# An antibody Fv modelled against an anti-sigma factor antagonist

## The starting interface

The starting design is an antibody Fv that sits with both of its variable domains against an anti-sigma factor antagonist from Alphaproteobacteria. All structures here are computed, and every judgement of binding rests on a prediction rather than a measurement. Residues are numbered sequentially along each chain, not by an antibody convention.

Target sequence, possibly one domain of the protein: MGIQAVQHAVSERQGVTIVALQGDIDLECSIEARRLLLGAVEGSDRIVVDLSGVTLLDSSGVASLLEAFQAARRDGKPFVLAAVGDQAYRVLRLARLDSVFDMAGTVEAGIRQARQA

Starting design: VH: QVQLQQSGGGSVKPGGSLKLSCSASGFDVSENSMSWVRQTPEKRLEWVASMNVYSHIEYPDTVKGRFTISRDTVKNIVYLQMSSLRSEDTAMYYCVRSGGGFHYWGQGTTVTVSS VL: DVLLTQTPLSLPVSLGEQASISCRSSQSLVLFGVVNLLEWYLQKPGQSPKLLIYKNTTNLSGVPDRFSGSGSGTDFTLKISRVEAEDLGIYYCFQAFSPPKTFGGGTKLEIK

Co-folded model of the target and the binder:
Amino acid sequence: MGIQAVQHAVSERQGVTIVALQGDIDLECSIEARRLLLGAVEGSDRIVVDLSGVTLLDSSGVASLLEAFQAARRDGKPFVLAAVGDQAYRVLRLARLDSVFDMAGTVEAGIRQARQA
Amino acid sequence: QVQLQQSGGGSVKPGGSLKLSCSASGFDVSENSMSWVRQTPEKRLEWVASMNVYSHIEYPDTVKGRFTISRDTVKNIVYLQMSSLRSEDTAMYYCVRSGGGFHYWGQGTTVTVSS
Amino acid sequence: DVLLTQTPLSLPVSLGEQASISCRSSQSLVLFGVVNLLEWYLQKPGQSPKLLIYKNTTNLSGVPDRFSGSGSGTDFTLKISRVEAEDLGIYYCFQAFSPPKTFGGGTKLEIK
């Protein structure tokens, strides 16, 4: 069984809040991932989600990301997905969410994008 | 300072080939989505190629199979290889850094296809 | 293919007046009920096109607040609250919702 909490780190650089997620973001973790992401959007002006440590992203994880994106958009806050791994990218592309999310290949590029928006 | 410097245009006969080059400075082409957009003599804008940071490539059916986008990440150059050119391909071709829209455009390179 | 129809094709204005440009899509551009994948571009005479607004309502950094995008689904409007000489040129809408990505036919904003 595992841990129901999502492994994460939150930091700030150049006025951008970086939320790094680790491991599987699936049904068991989705409630906490959602809370974490919504909290970061509420508490920050600009958000980058670092997905480099995410090994699996399923539909519940996608829903959590989409809800956070919607919250950021309502408040006019930049929200960028950075360093998305191969599995997570394929999930996003099949759902056409690669057209919805602003995406960057690296966290550094994501910070630049979030500051420009 | 983001800058896109284009070259490689010119005149060719129908069925001919050209390779357009786009030299980027101020950013890495490997970290950004890159696109090609053309403007016809009638001032219509047409998207003709894109490559994202995950090397996902897209083309419209009008150029698919005839045009190839590629990049050299050491030289920091994006290319558009065009073959089997038609008179309808006559346009100003723009190299574009694309991510959250077409943010940065090159100066344009004219391609003319005529008998 | 998604067809974007812009009206009017030519829009003469006096400086300081409001301008309104319409873009109608042949199919809805709303994804998941929340995001409209529509963009607005301006091409000034002798220049490359420049992005003004993306995802319908977000002005790019450096784009004045007198520009605003509105609408949803199939009907979109770009408004310029007080036209300045630097705003003259051809405006294009653009969709990235459905391949192939397509532009509208353009609206020329010009002096009366």

Heavy-chain E31 forms a salt bridge with target R112. In CDR-H2, heavy-chain N52 hydrogen-bonds to target Y89, and heavy-chain H56 rests on target R93. Between them, heavy-chain Y54 lies against the target's V84, Y89 and M103 and hydrogen-bonds to the V84 backbone.

Light-chain F32 meets target L66 and L97, light-chain V34 meets target Q70, and light-chain K55 lies on target V100. Light-chain F97 and P99, in CDR-L3, flank target R96.

## CDR-L1 and the heavy-chain loops

The first design combines light-chain F32Q and A96T, and its predicted affinity increases greatly. The glutamine, in CDR-L1, keeps the phenylalanine's contact with target L66 but gives up L97. The threonine, in CDR-L3, only grazes target S99, as the alanine does. Across the interface, heavy-chain Y54 gains a hydrogen bond to the backbone of target A104, and heavy-chain H56 reaches target Y89. The Fv may be seating better as a whole, but neither mutation can be credited alone. Both are carried forward in the new running best.

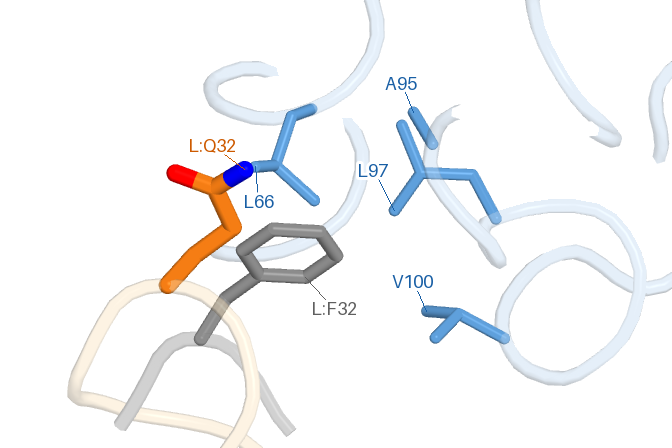
Light-chain F32Q beside target L66, A95, L97 and V100, with the old side chain in gray, the new one in orange and the target's residues in blue. Each close-up shows one of several predicted models, with close polar atoms joined by dashes; the description keeps to bonds found in a majority of the models.

With heavy-chain N32F, the next design comes out far behind the running best in the prediction. The asparagine, in CDR-H1, has no steady contact with the target, and with phenylalanine the complex cannot be placed reliably. The larger ring may be hard to accommodate among its present neighbours, although no contacts are available to show this. The mutation is dropped.

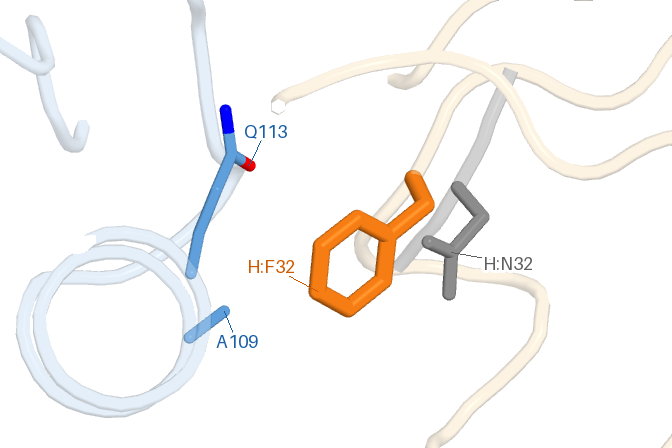
Heavy-chain N32F with target A109 and Q113.

Predicted affinity decreases when heavy-chain H56K is paired with light-chain V35I. The lysine stays on target R93 and forms a salt bridge with target D98, but loses the histidine's packing on Y89. The isoleucine reaches the target's helical L66, F69 and Q70, whereas the valine only brushes R73 and V100. New hydrogen bonds form to target D102, Q113 and Q116, while heavy-chain Y54 and light-chain K55 lose theirs to the backbone of target A104 and V100. The gains seem not to repay the losses, and neither mutation is kept.

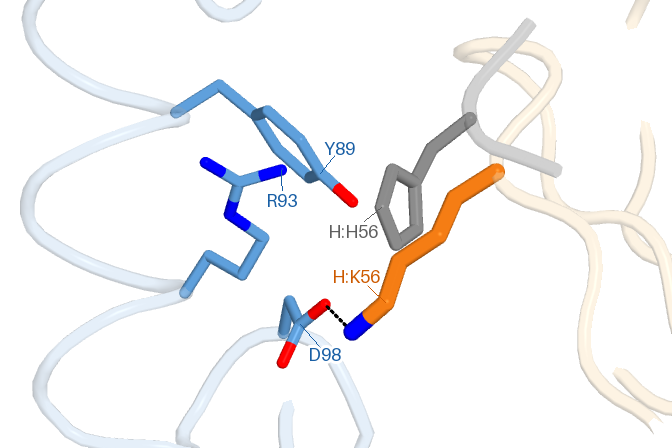
Heavy-chain H56K with target Y89, R93 and D98.

Light-chain Q32G and F97Y together bring a large decrease in predicted affinity. Glycine has no side chain to replace the glutamine's contact with target L66, while the tyrosine, like the phenylalanine, hardly meets target R96. The emptied position is the likelier cause, perhaps because glycine also loosens the loop. The running best is unchanged.

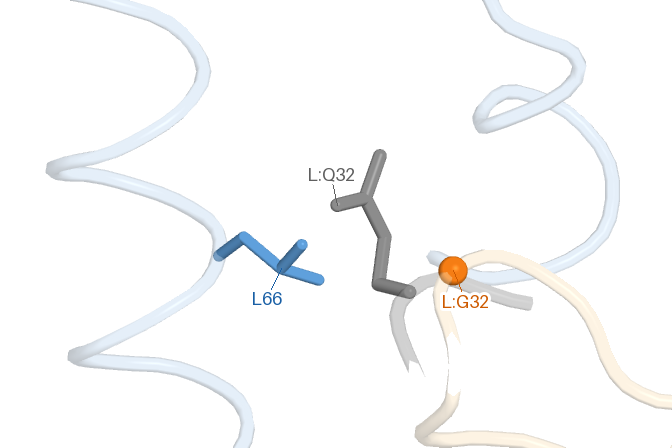
Light-chain Q32G with target L66.

## CDR-H2 and the hydrophobic surfaces

A design bearing heavy-chain Y54G and G100R falls far behind in the prediction and yields no dependable model of the complex. The tyrosine covers the target's V84, Y89, M103 and G105 and hydrogen-bonds to the backbone of V84 and A104, so glycine removes both a broad ring and a polar anchor. Arginine, meanwhile, adds bulk to CDR-H3 where a glycine just reaches target D102. Either change could disrupt the fit, and both are discarded.

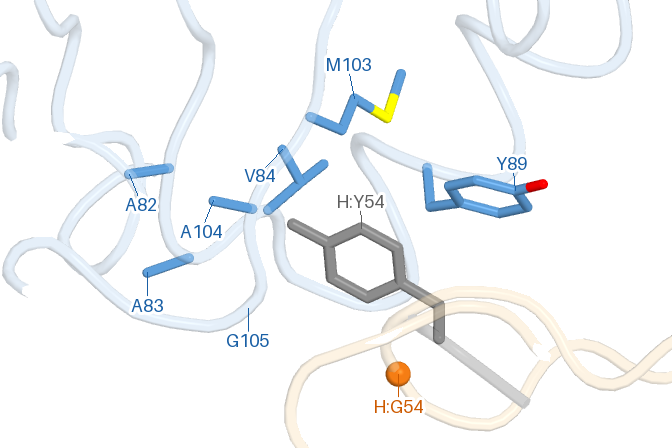
Heavy-chain Y54G with target A82, A83, V84, Y89, M103, A104 and G105.

Combining heavy-chain N52T and G100S with light-chain L31G decreases predicted affinity. The threonine loses the asparagine's hydrogen bond to target Y89, and the glycine gives up most of the leucine's contact with target V100. In return, the serine hydrogen-bonds to target D102, and light-chain L37 settles on target S99. The lost bond and the lost hydrophobic cover plausibly outweigh these additions, so the running best stands.

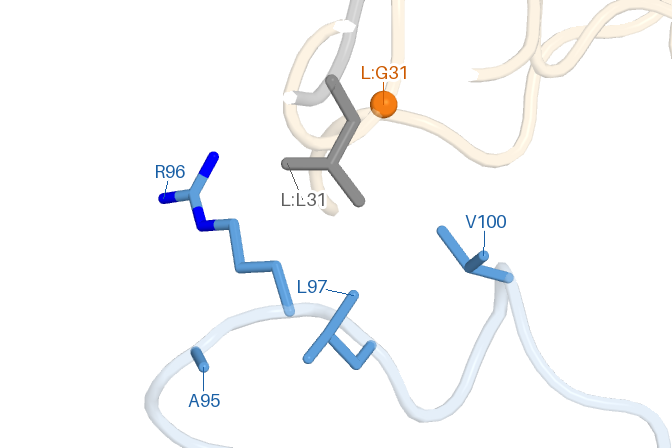
Light-chain L31G with target A95, R96, L97 and V100.

Light-chain Q32S with V35M also comes out behind in the prediction. The serine keeps little of the contact with target L66, and the methionine extends to L66, F69 and Q70. The Fv shifts, picking up contacts at target R73, M103 and Q113. In doing so, heavy-chain Y54 loses its bond to target A104, heavy-chain H56 leaves target Y89, and light-chain L31 leaves target V100. Both larger residues tried at light-chain position 35 thus accompany loss of the A104 bond, suggesting that bulk here displaces the Fv, though neither is tested alone. These mutations are set aside.

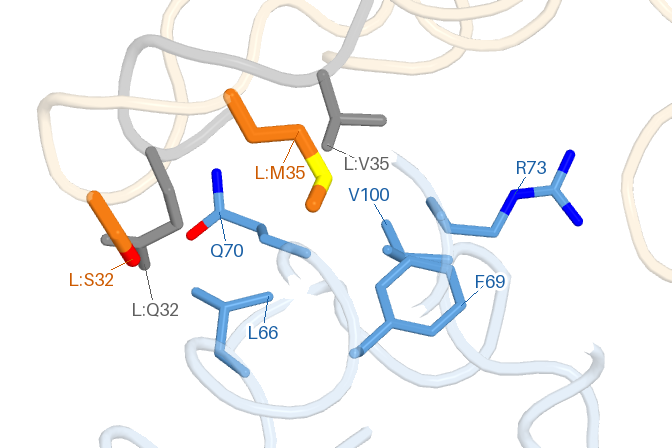
Light-chain V35M and Q32S with target L66, F69, Q70, R73 and V100.

For heavy-chain N52W alone, predicted affinity decreases sharply. The asparagine hydrogen-bonds to target Y89, whereas the tryptophan design has no reliable placement on the target. The site probably needs a compact polar group and lacks room for an indole ring. The running best keeps its asparagine.

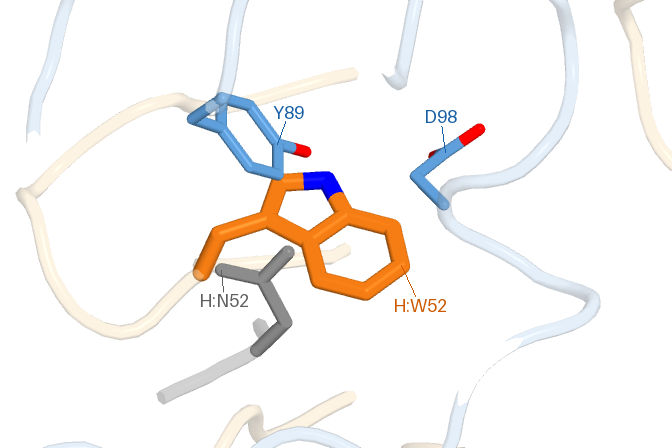
Heavy-chain N52W with target Y89 and D98.

## CDR-L2, CDR-L3 and the target's arginines

Light-chain L60R and T96V leave predicted affinity essentially unchanged. Neither leucine nor arginine engages the target from this CDR-L2 position, and valine skims target S99 just as threonine does. Light-chain T58 gains a hydrogen bond to target R73, while light-chain L31 loses contact with target V100. With no clear advantage, the pair is not retained.

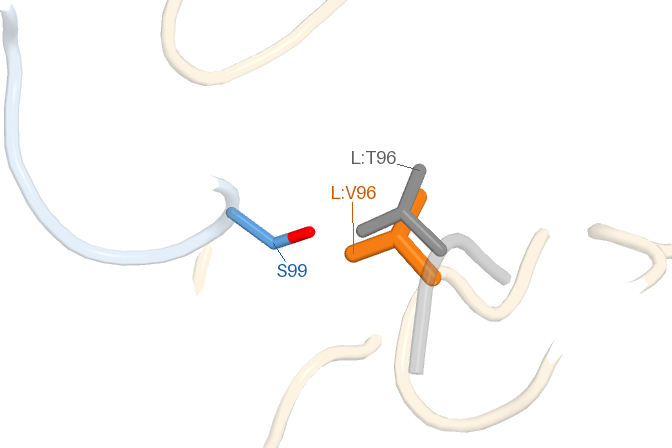
Light-chain T96V with target S99.

The single mutation light-chain T58D comes out ahead in the prediction. Threonine makes only glancing contact with target R73, but aspartate forms a salt bridge with it. Because nothing else is mutated, the gain belongs to this substitution, most likely through pairing a carboxylate with the positive charge on the target's helix. This design becomes the running best.

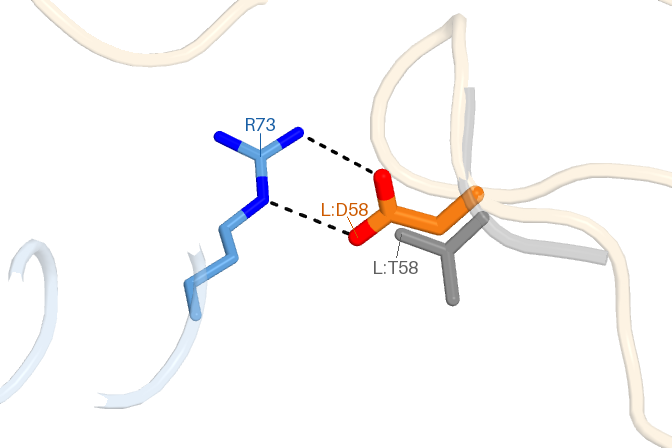
Light-chain T58D with target R73.

Adding heavy-chain G99L and light-chain F97Y increases predicted affinity, and both are carried forward. The leucine brings CDR-H3 into faint contact with target D102 and Q116, where the glycine makes no steady contact. The tyrosine preserves the phenylalanine's packing on target R96 and adds a hydrogen bond to it. Their shares cannot be separated, but the tyrosine's presence here supports blaming its earlier poor result on light-chain Q32G.

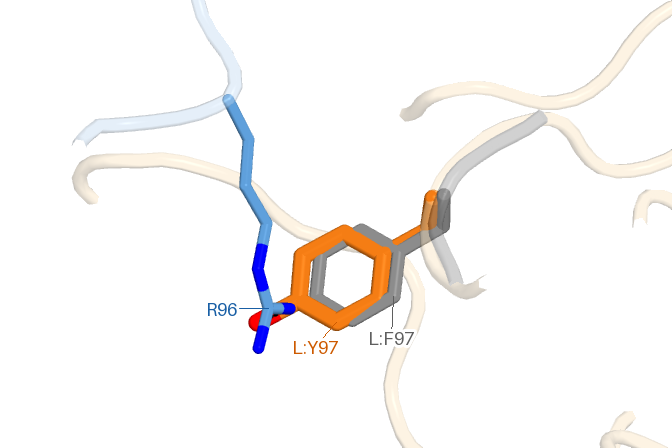
Light-chain F97Y with target R96.

## Around the target's central loop and terminal helix

Heavy-chain N52D with light-chain L31V moves ahead in the prediction and becomes the running best. The aspartate retains the hydrogen bond to target Y89, although it brings a negative charge close to target D98. The valine keeps the leucine's contacts with target R96 and L97 and also meets V100. The shorter, branched side chain may fit this loop more snugly, and the aspartate may be either helpful or merely tolerated.

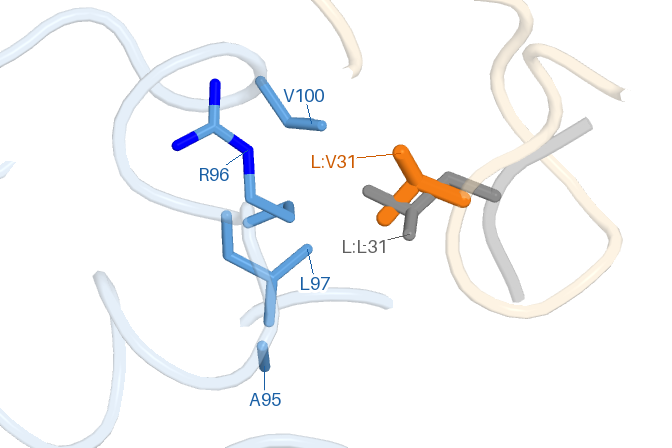
Light-chain L31V with target A95, R96, L97 and V100.

Predicted affinity increases with heavy-chain E31D, N32F and S98V, and all are kept. The aspartate preserves the glutamate's packing on target A109 and salt bridge with R112, and adds a backbone hydrogen bond to Q113. The phenylalanine lies against target Q113 and Q116, where the asparagine has no steady contact. The valine, like the serine, stays clear of the target. Nearby, heavy-chain V53 now packs against target M103, and heavy-chain L99 against target D102 and A117.

The same N32F fares very poorly in the prediction when made alone on an earlier design, so its effect appears to depend on context. The accompanying mutations, or those accumulated since, may make room for the ring.

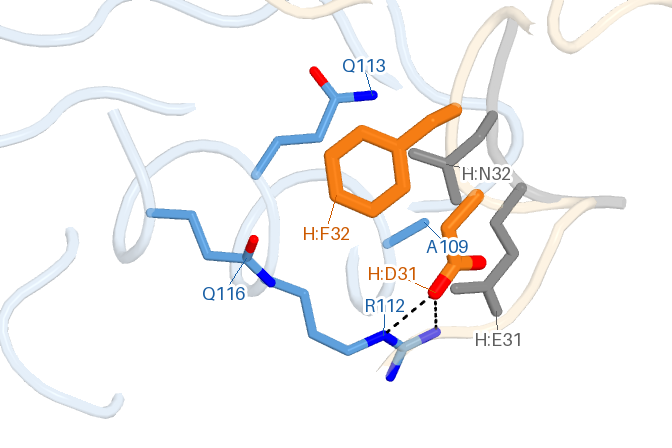
Heavy-chain E31D and N32F with target A109, R112, Q113 and Q116.

Light-chain Y97T comes out about level with the running best in the prediction. Threonine keeps the backbone hydrogen bond to target R96 but loses the ring's packing. Light-chain Q32 gains contacts with target A95 and L97, while heavy-chain V53, light-chain V31 and light-chain T96 lose theirs with target M103, L97 and S99, respectively. The ring therefore seems dispensable, but removing it offers no clear gain, and the tyrosine stays.

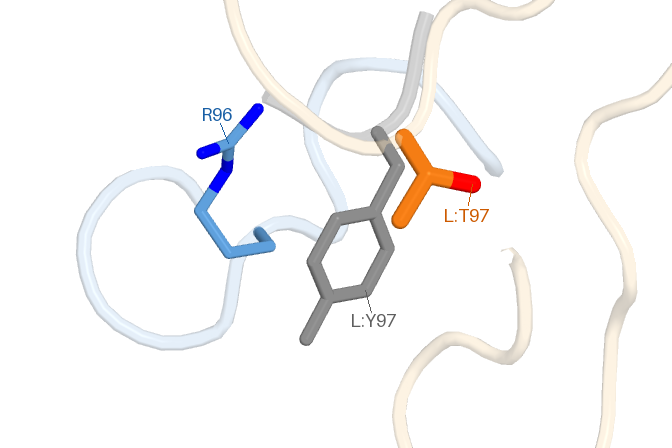
Light-chain Y97T with target R96.

## The assembled interface

The best design overall carries heavy-chain E31D, N32F, N52D, S98V and G99L, with light-chain L31V, F32Q, T58D, A96T and F97Y. Its interface is modelled with confidence, and its predicted affinity is far above that of the start.

Final design: VH: QVQLQQSGGGSVKPGGSLKLSCSASGFDVSDFSMSWVRQTPEKRLEWVASMDVYSHIEYPDTVKGRFTISRDTVKNIVYLQMSSLRSEDTAMYYCVRVLGGFHYWGQGTTVTVSS VL: DVLLTQTPLSLPVSLGEQASISCRSSQSLVVQGVVNLLEWYLQKPGQSPKLLIYKNTDNLSGVPDRFSGSGSGTDFTLKISRVEAEDLGIYYCFQTYSPPKTFGGGTKLEIK

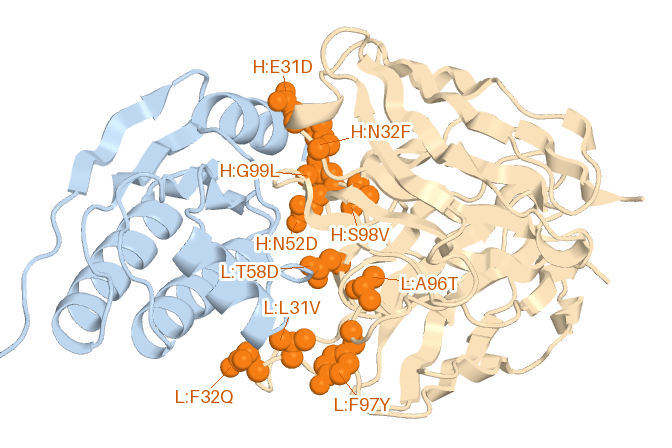
The whole final complex, with the target in pale blue, the binder in pale orange and the side chains that differ from the start as orange spheres.

The predictions favor acidic side chains opposite the target's helical arginines: light-chain D58 at R73, most directly supported, along with heavy-chain D31 at R112 and heavy-chain E58 at R93. They favor keeping heavy-chain Y54 over target V84, Y89 and M103, with a compact hydrogen-bonding residue, asparagine or aspartate, at heavy-chain position 52. Heavy-chain F32 and L99 cover the target's terminal region, though the phenylalanine suits only some backgrounds.

On the other side, the preferred designs have a modest hydrophobic residue at light-chain position 31 against target R96, L97 and V100, and a glutamine at light-chain position 32 reaching target L66. Light-chain position 97 keeps its backbone bond to target R96 with or without a ring.

The predictions argue against tryptophan at heavy-chain position 52. Less certainly, since these changes come in combinations, they disfavor stripping heavy-chain Y54 or light-chain position 31 to glycine, shrinking light-chain Q32, and enlarging light-chain V35. Added contacts seem of little use when they come at the expense of those that hold the Fv in place.